# Designing a helical minibinder against ribosomal protein bS6

The site on bS6 posed a problem of mixed chemistry: a binder had to cover aliphatic and aromatic side chains on a β-sheet while accommodating the charged residues among them, an exposed loop and a neighbouring helix. The target was small ribosomal subunit protein bS6 from a Bacteroidota bacterium, and the binder had 73 residues.

Target sequence: MPRLDPVNQYEVTQIWPPDLSPEEYKTYLEEFNTFLTQNGAEIVNQEVWGLRRLAYPIAKRESGYYVYTEFRSPASFLGQLRRYLQLRSYVLRELIVKLDKHAVEFNRRRQEKLRNQTPSQV

Starting binder: GPLEELSEEQRAEIGQYFDLVRVVLEYRGIPVDRDFVERFFREAAKYPPGSPAMRRAVELQYREYLRLLLRLQ

Predicted starting complex, target first:
């Protein structure tokens, strides 16, 4: 058994088509989350930012649906993750970036601020 | 400026990733300065549009911007 790879923290941001049904958005997000957790990744934070206008259209779409996920995993998982996302026709663009300790700390502080400032929810 | 000298394909392919990075920065409350925008496009434009090398260049520019700015926070 090779030695265990170090666990790092990453963010993945995805742009999905703006015209999926609410059920499709929910199902695709659940499938993505399950893929992460079944393959040894831990979801640290996830924010669905929803529909936003694109300054640079993708496949003639002028809006996109944004999904942001922070997760922890070994670096060796990233190849699987990229292949998973590339095989999904509804993932228009994705970007995976390793977070260094300063970015991790900044995100933790931001999450604390948002919890303290979050308005009433349904 | 330098962004206007890129081909339409370069602007589109790089810009689609810039849209992604811009939204992340906005949600973090991190300013997007003009030097970053220029460097982001300039460095990515060194590689064929949409290529894996272009994607790596985009990733690097975003990571370096975060690293520099967040060390000062």
């Amino acid at each position: 058994m090779p030695r265990l790879d170090p666990v790092n923290q990453y963010e993945v941001t995805q742009i999905w088509p703006p015209d999926l049904s609410p059920e499709e958005y929910k199902t695709y997000l659940e499938e993505f989350n399950t893929f992460l957790t079944q393959n040894g990744a831990e979801i640290v934070n996830q924010e669905v930012w929803g529909l936003r206008r694109l300054a640079y259209p993708i496949a003639k779409r002028e809006s996109g649906y944004y999904v942001y996920t922070e997760f922890r995993s070994p670096a060796s998982f990233l190849g699987q993750l990229r292949r998973y996302l590339q095989l999904r026709s509804y993932v228009l663009r994705e970007l995976i970036v390793k977070l260094d300790k300063h970015a991790v700390e900044f995100n933790r502080r931001r999450q604390e601020k948002l919890r303290n400032q979050t308005p009433s929810q349904v | 400026g330098p962004l206007e000298e890129l081909s339409e394909e370069q602007r589109a392919e790089i810009g689609q990733y810039f849209d992604l990075v811009r939204v992340v920065l906005e949600y973090r409350g991190i300013p997007v300065d003009r030097d970053f925008v220029e460097r982001f496009f300039r460095e990515a434009a060194k590689y064929p549009p949409g290529s894996p090398a272009m994607r790596r260049a985009v990733e690097l520019q975003y990571r370096e911007y975060l690293r520099l700015l967040l060390r000062l926070q």

All structures and outcomes here came from a structural model and remain unverified predictions. Each candidate was made from the current lead, initially the starting design, and compared with it. Substitutions always refer to the binder.

## Helix 1 across the sheet and loop

Q16V+Y27W+F41K left computed binding about level. Binder V16 stayed against target Y56 and I58 but gave up the glutamine's hydrogen bonds to target R93 and the P57 backbone. Binder W27 kept target W49 and added a hydrogen bond to E47, while position 41 lost touch with target Y56. Gains may have offset losses, and the lead was unchanged.

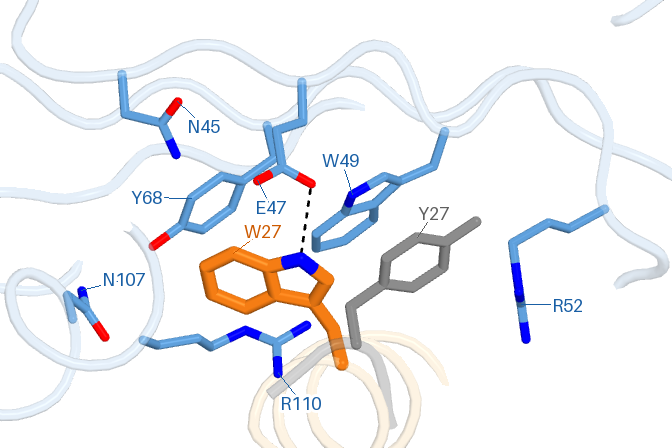
Y27W near target E47, W49, Y68 and R110, with the old side chain gray, the new one orange and target residues blue. Dashes in these pictures mark polar contacts in a single prediction; only those that persist from model to model count as bonds in the text.

L20R+Q73N was predicted to diminish binding sharply. Binder L20 had nestled among target T13, I15, R93, E94 and L95, whereas residue 73 had no stable contact. The model could not place this variant reliably. A plausible cause was forcing a charge into a largely nonpolar patch beside a target arginine.

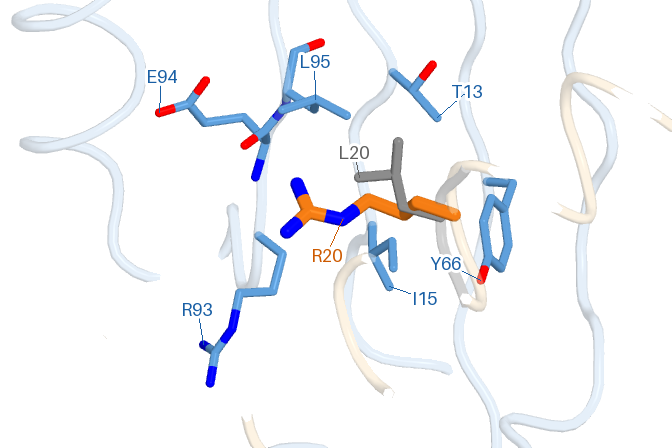
L20R with target T13, I15, R93, E94 and L95.

With Y17W+V21W, computed binding went far down. Binder W17 extended the tyrosine's contact with target R93 to E94 and L95, while W21 lost the valine's faint contact with L95. Binder R55 also approached the like-charged target R82. The bulky rings may have disturbed the fit, but the contacts did not clearly explain so large a drop.

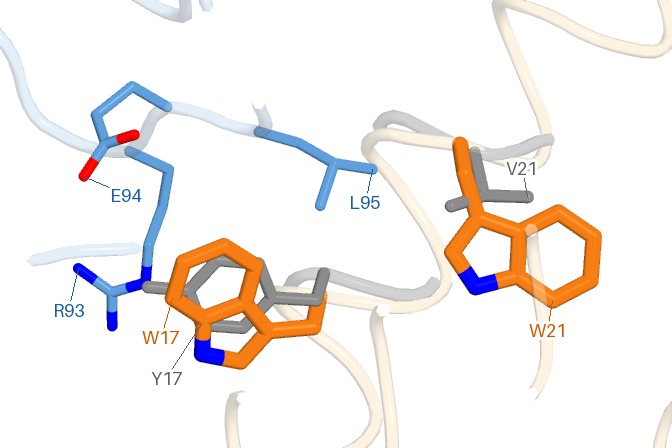
Y17W+V21W beside target R93, E94 and L95.

Q16D+D19E+L70V was much less likely to bind, by the model. Binder D16 formed a salt bridge with target R93 but left Y56 and P57. The longer E19 kept its hydrogen bond to the target A55 backbone and lost the one to Y56, and in helix 3, V70 no longer reached target A103. A looser hold on both loop and helix probably outweighed the new charge pairing.

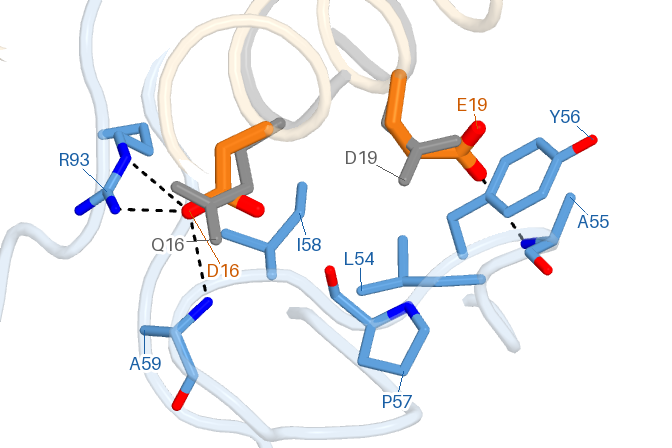
Q16D+D19E along target L54 to A59 and R93.

Y17L+V23A made little difference to the score. Binder L17 left target R93 and only grazed E94, while A23 still met target W49 and Y66 but not R52. Neither original side chain appeared essential, and the starting design remained the lead.

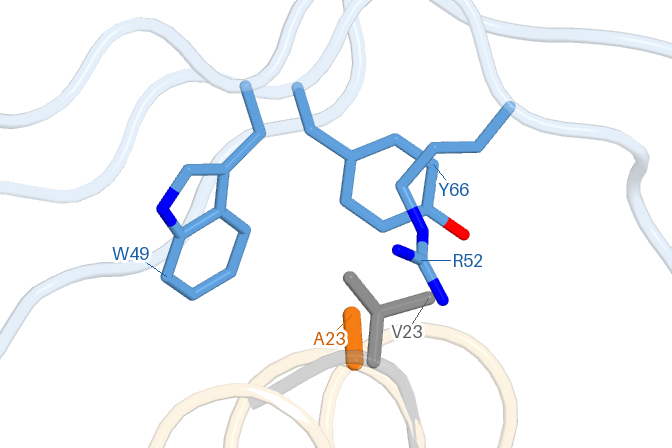
V23A facing target W49, R52 and Y66.

## The sheet between helices 1 and 3

L20I+R55K was predicted to boost binding and became the current lead. Binder I20 had the same target neighbours as the leucine, including T13, I15 and L95. In helix 3, the arginine had merely brushed target Q86, whereas K55 formed a salt bridge with target E94, despite lying near the positive R82. Either that bridge or a better fit of the β-branched isoleucine could have helped.

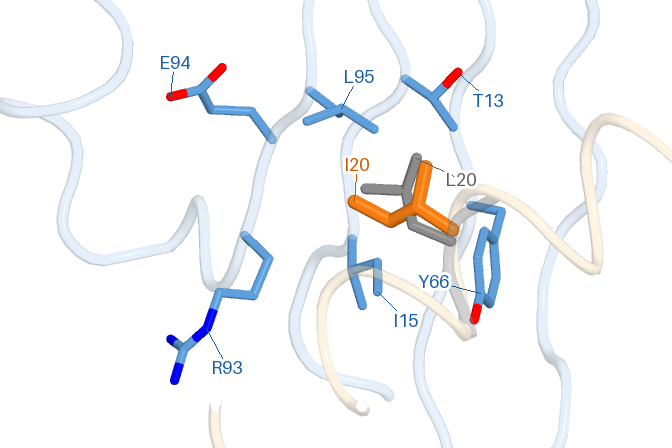
L20I among target T13, I15, R93, E94 and L95.

R28V+K55A+R63N scored about the same as this lead and was not kept. Binder V28 traded the arginine's polar links to target E11, Y68 and N107 for nonpolar contact with F106 and R110. Binder A55 lost the bridge to target E94, but also the unfavourable approach to R82, and N63 removed a positive charge near target K98. Relief of repulsion may have compensated, although the result also cautioned against crediting the earlier gain to the lysine alone.

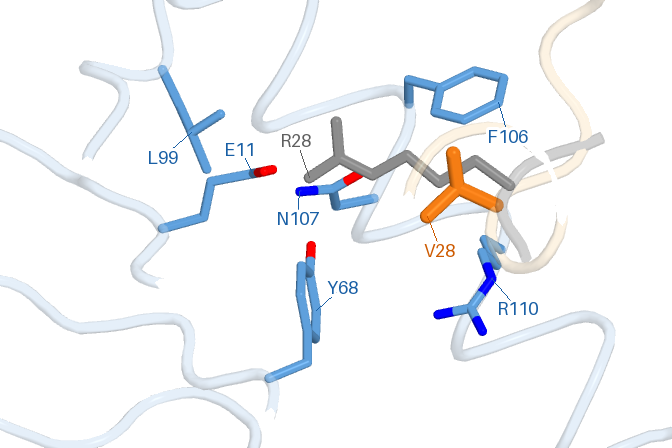
R28V with target E11, Y68, F106, N107 and R110.

Computed binding held roughly steady with V24S+R67E, so the lead stood. Binder S24 retained target W49 and lost T13, while E67 settled against the like-charged target D100. Both changes looked unfavourable, and the contacts did not reveal why they were tolerated.

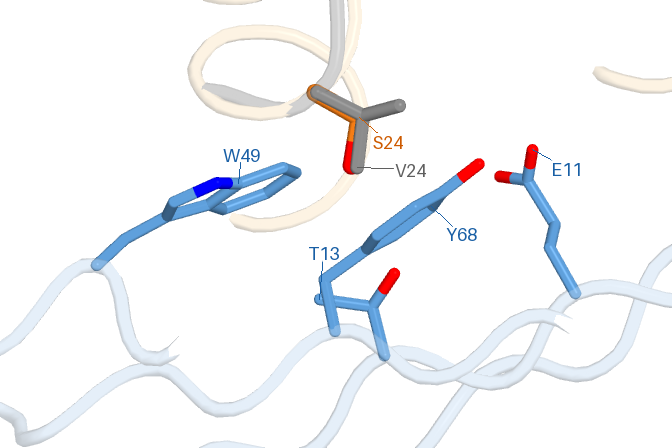
V24S near target E11, T13, W49 and Y68.

## The target loop and the flanks of the site

G15M+Y17I+I30S was far inferior by the score. Binder M15 rested on target Y56, which the glycine had scarcely reached, and binder F41 lost that same ring. Binder I17 shifted from target R93 to L95, and S30 gave up the isoleucine's contact with target F106. Since leucine had been tolerated at position 17, removing the tyrosine seemed an insufficient explanation; rearrangement around Y56 or uncovering F106 may have mattered.

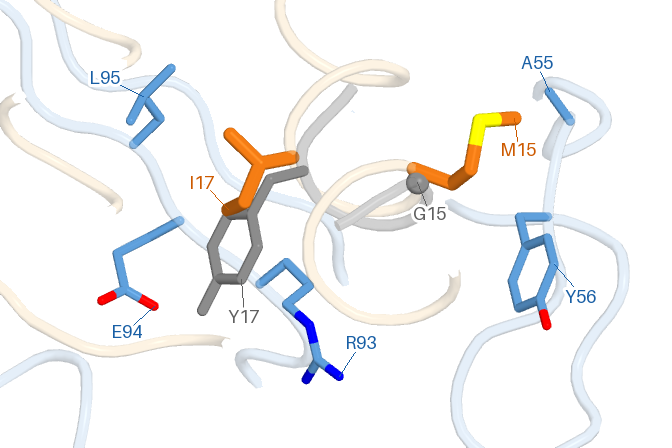
G15M+Y17I with target Y56, R93 and L95.

D19Y+R67W sent computed binding down. Binder Y19 still lay against target L54 and A55, but exchanged the aspartate's hydrogen bonds to the A55 and Y56 backbone for one to the R53 backbone. Binder W67 only skimmed target D100 and H102, and I20 lost target R93 and E94. A short carboxylate probably suited the loop backbone better than a large ring did.

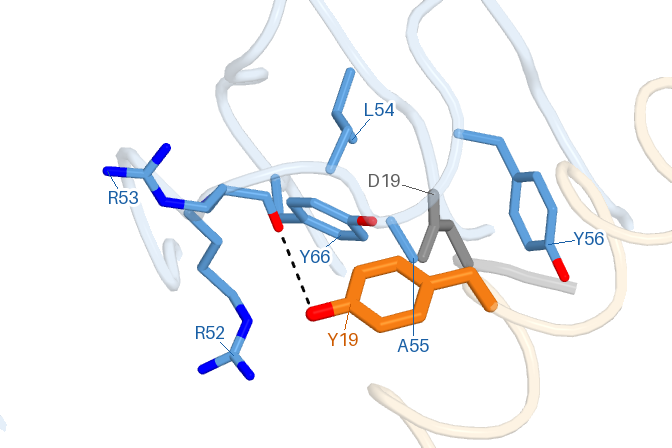
D19Y against target R53, L54, A55 and Y56.

For D19Y+E59G, the model predicted a steep fall in binding. Here binder Y19 made no hydrogen bond to the loop, and Q16 lost its bond to the target P57 backbone. Binder G59 gave up the glutamate's salt bridge with target R82 and its contact with L95. Glycine also tends to destabilise helices, so it may have compounded the trouble at position 19.

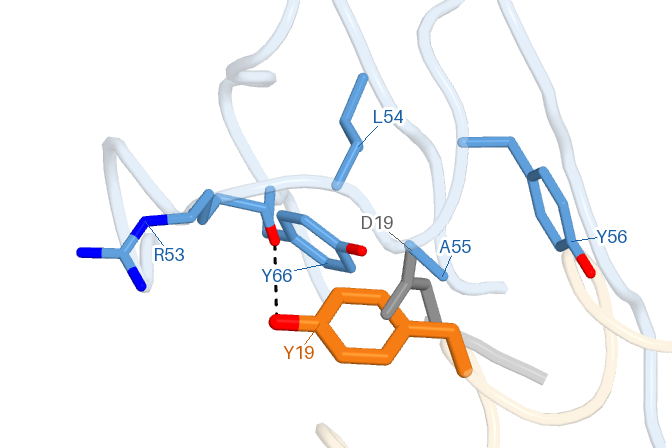
D19Y with target loop residues L54, A55 and Y56.

E59F+L66Y proved inferior by the score. Binder F59 touched target V97 in place of R82 and L95, and binder K55 lost its bridge to target E94. Binder Y66, replacing a leucine with only marginal contacts, reached target A103 and hydrogen-bonded to N107. Those additions apparently did not repay the lost charge pairs, and L20I+R55K remained the lead.

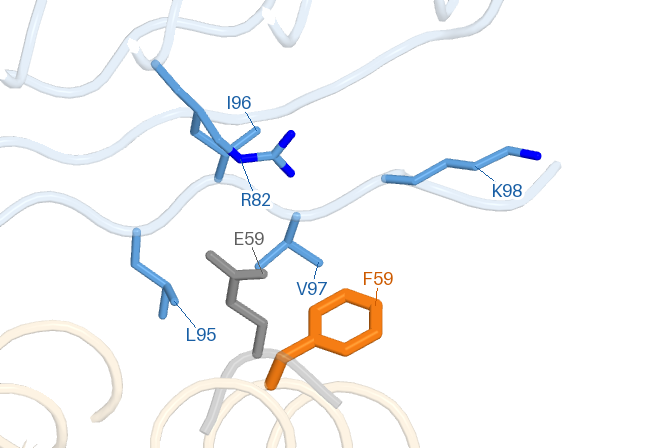
E59F near target R82, L95 and V97.

## Around target W49 and Y68

V24L+R28Y+F40L was more likely to bind, by the model, and became the current lead. Binder L24 kept target W49 and exchanged T13 for E11 and Y68. Binder Y28 gave up the arginine's salt bridge and its bond to target N107, but hydrogen-bonded to target E11 and Y68 while lying against A103 and F106. Nearby, binder Y27 left target R52 and gained hydrogen bonds to N45 and N107. Position 40 had no lasting target contact before or after. Tyrosine's combination of a polar tip and a nonpolar ring seemed well matched to this junction of sheet and helix, though no substitution was tested alone.

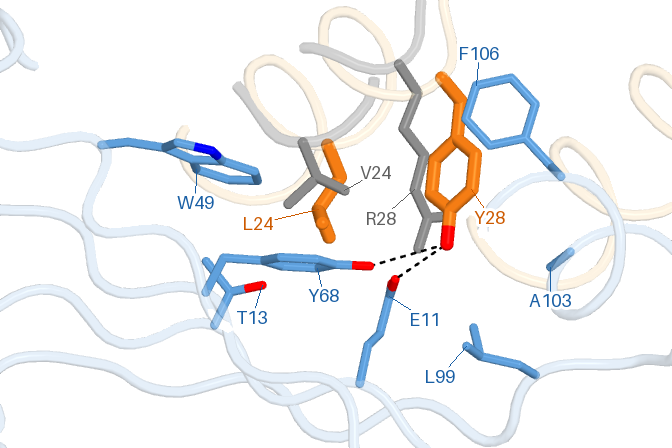
V24L+R28Y with target E11, W49, Y68, A103 and F106.

L3E+V23A had no appreciable effect on computed binding and was set aside. Binder position 3 stayed clear of the target, and A23 preserved the valine's contacts with target W49 and Y66.

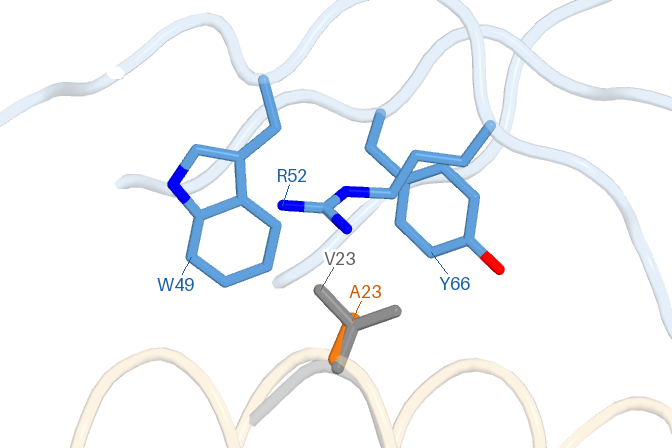
V23A beside target W49 and Y66.

V23A+L60E+Q61T was on a par with the lead by the score and was not adopted. Binder A23 touched target R52 as well as W49 and Y66, while positions 60 and 61 remained outside the interface. Binder Y62 lost its close packing with target E11 at no evident cost.

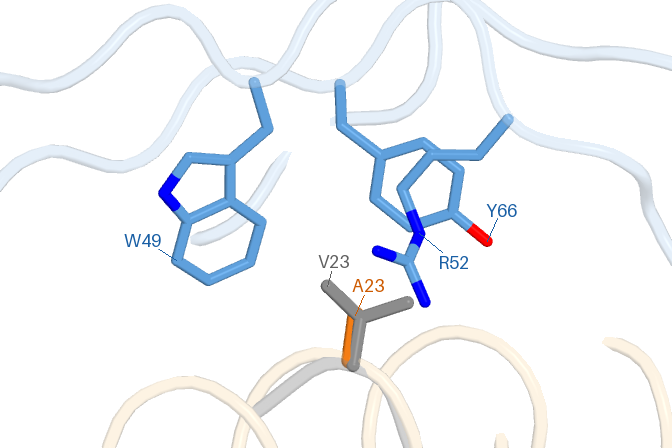
V23A with target W49, R52 and Y66.

Q10A+R22E+V23A left predicted binding essentially unchanged, and the lead stayed. Binder position 10 had no steady partner either way, and E22 dropped the arginine's fleeting contacts with target R53, A55 and Y66. Binder A23 again met target W49, R52 and Y66, suggesting that a methyl group sufficed there.

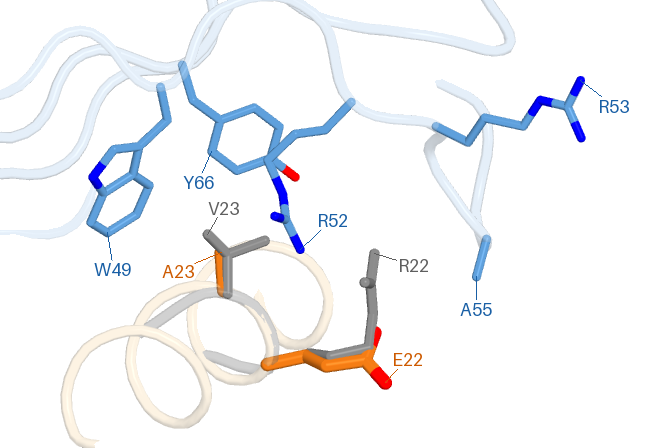
R22E+V23A near target W49, R52, R53, A55 and Y66.

## What the target wanted from a binder

The best design carried L20I+V24L+R28Y+F40L+R55K. It was superior to the start by the score, and its interface was modelled with confidence.

Final binder: GPLEELSEEQRAEIGQYFDIVRVLLEYYGIPVDRDFVERLFREAAKYPPGSPAMKRAVELQYREYLRLLLRLQ

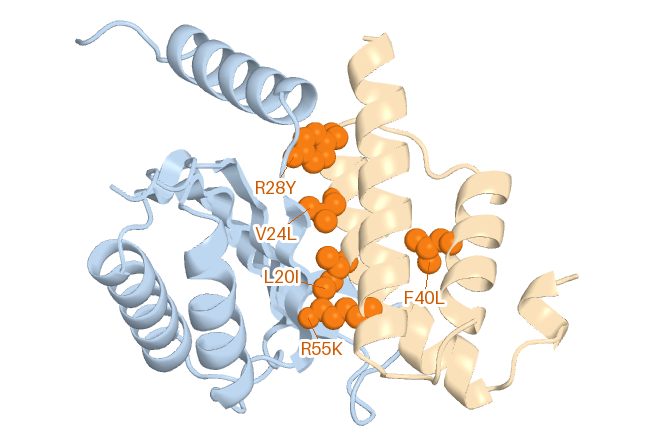
The final complex, with the target pale blue, the binder pale orange and side chains that differ from the start as orange spheres.

The predictions favoured an interface carried mainly by helix 1. Binder position 20 suited an aliphatic side chain, isoleucine in the best design, over target T13, I15 and L95. Position 19 suited aspartate, bonded to the target loop backbone alongside binder Q16. Toward the target helix, the preferred combination was binder L24 against target W49 and Y68, with binder Y27 and Y28 supplying both rings and hydrogen bonds, although smaller residues at 24 and 28 were tolerated. Position 23 accepted valine or alanine.

In helix 3, the predictions favoured keeping E59, although its salt bridge to target R82 was absent from the final model. Binder K55 paired with target E94, Y62 bonded to target E11, and L70 covered target H102, A103 and F106.

The features to avoid, each seen only in combination with other substitutions, were arginine at binder position 20, paired tryptophans at 17 and 21, larger residues at 19, and glycine or phenylalanine at 59. Candidates that shortened I30 or L70 near the target helix also fared poorly in the model.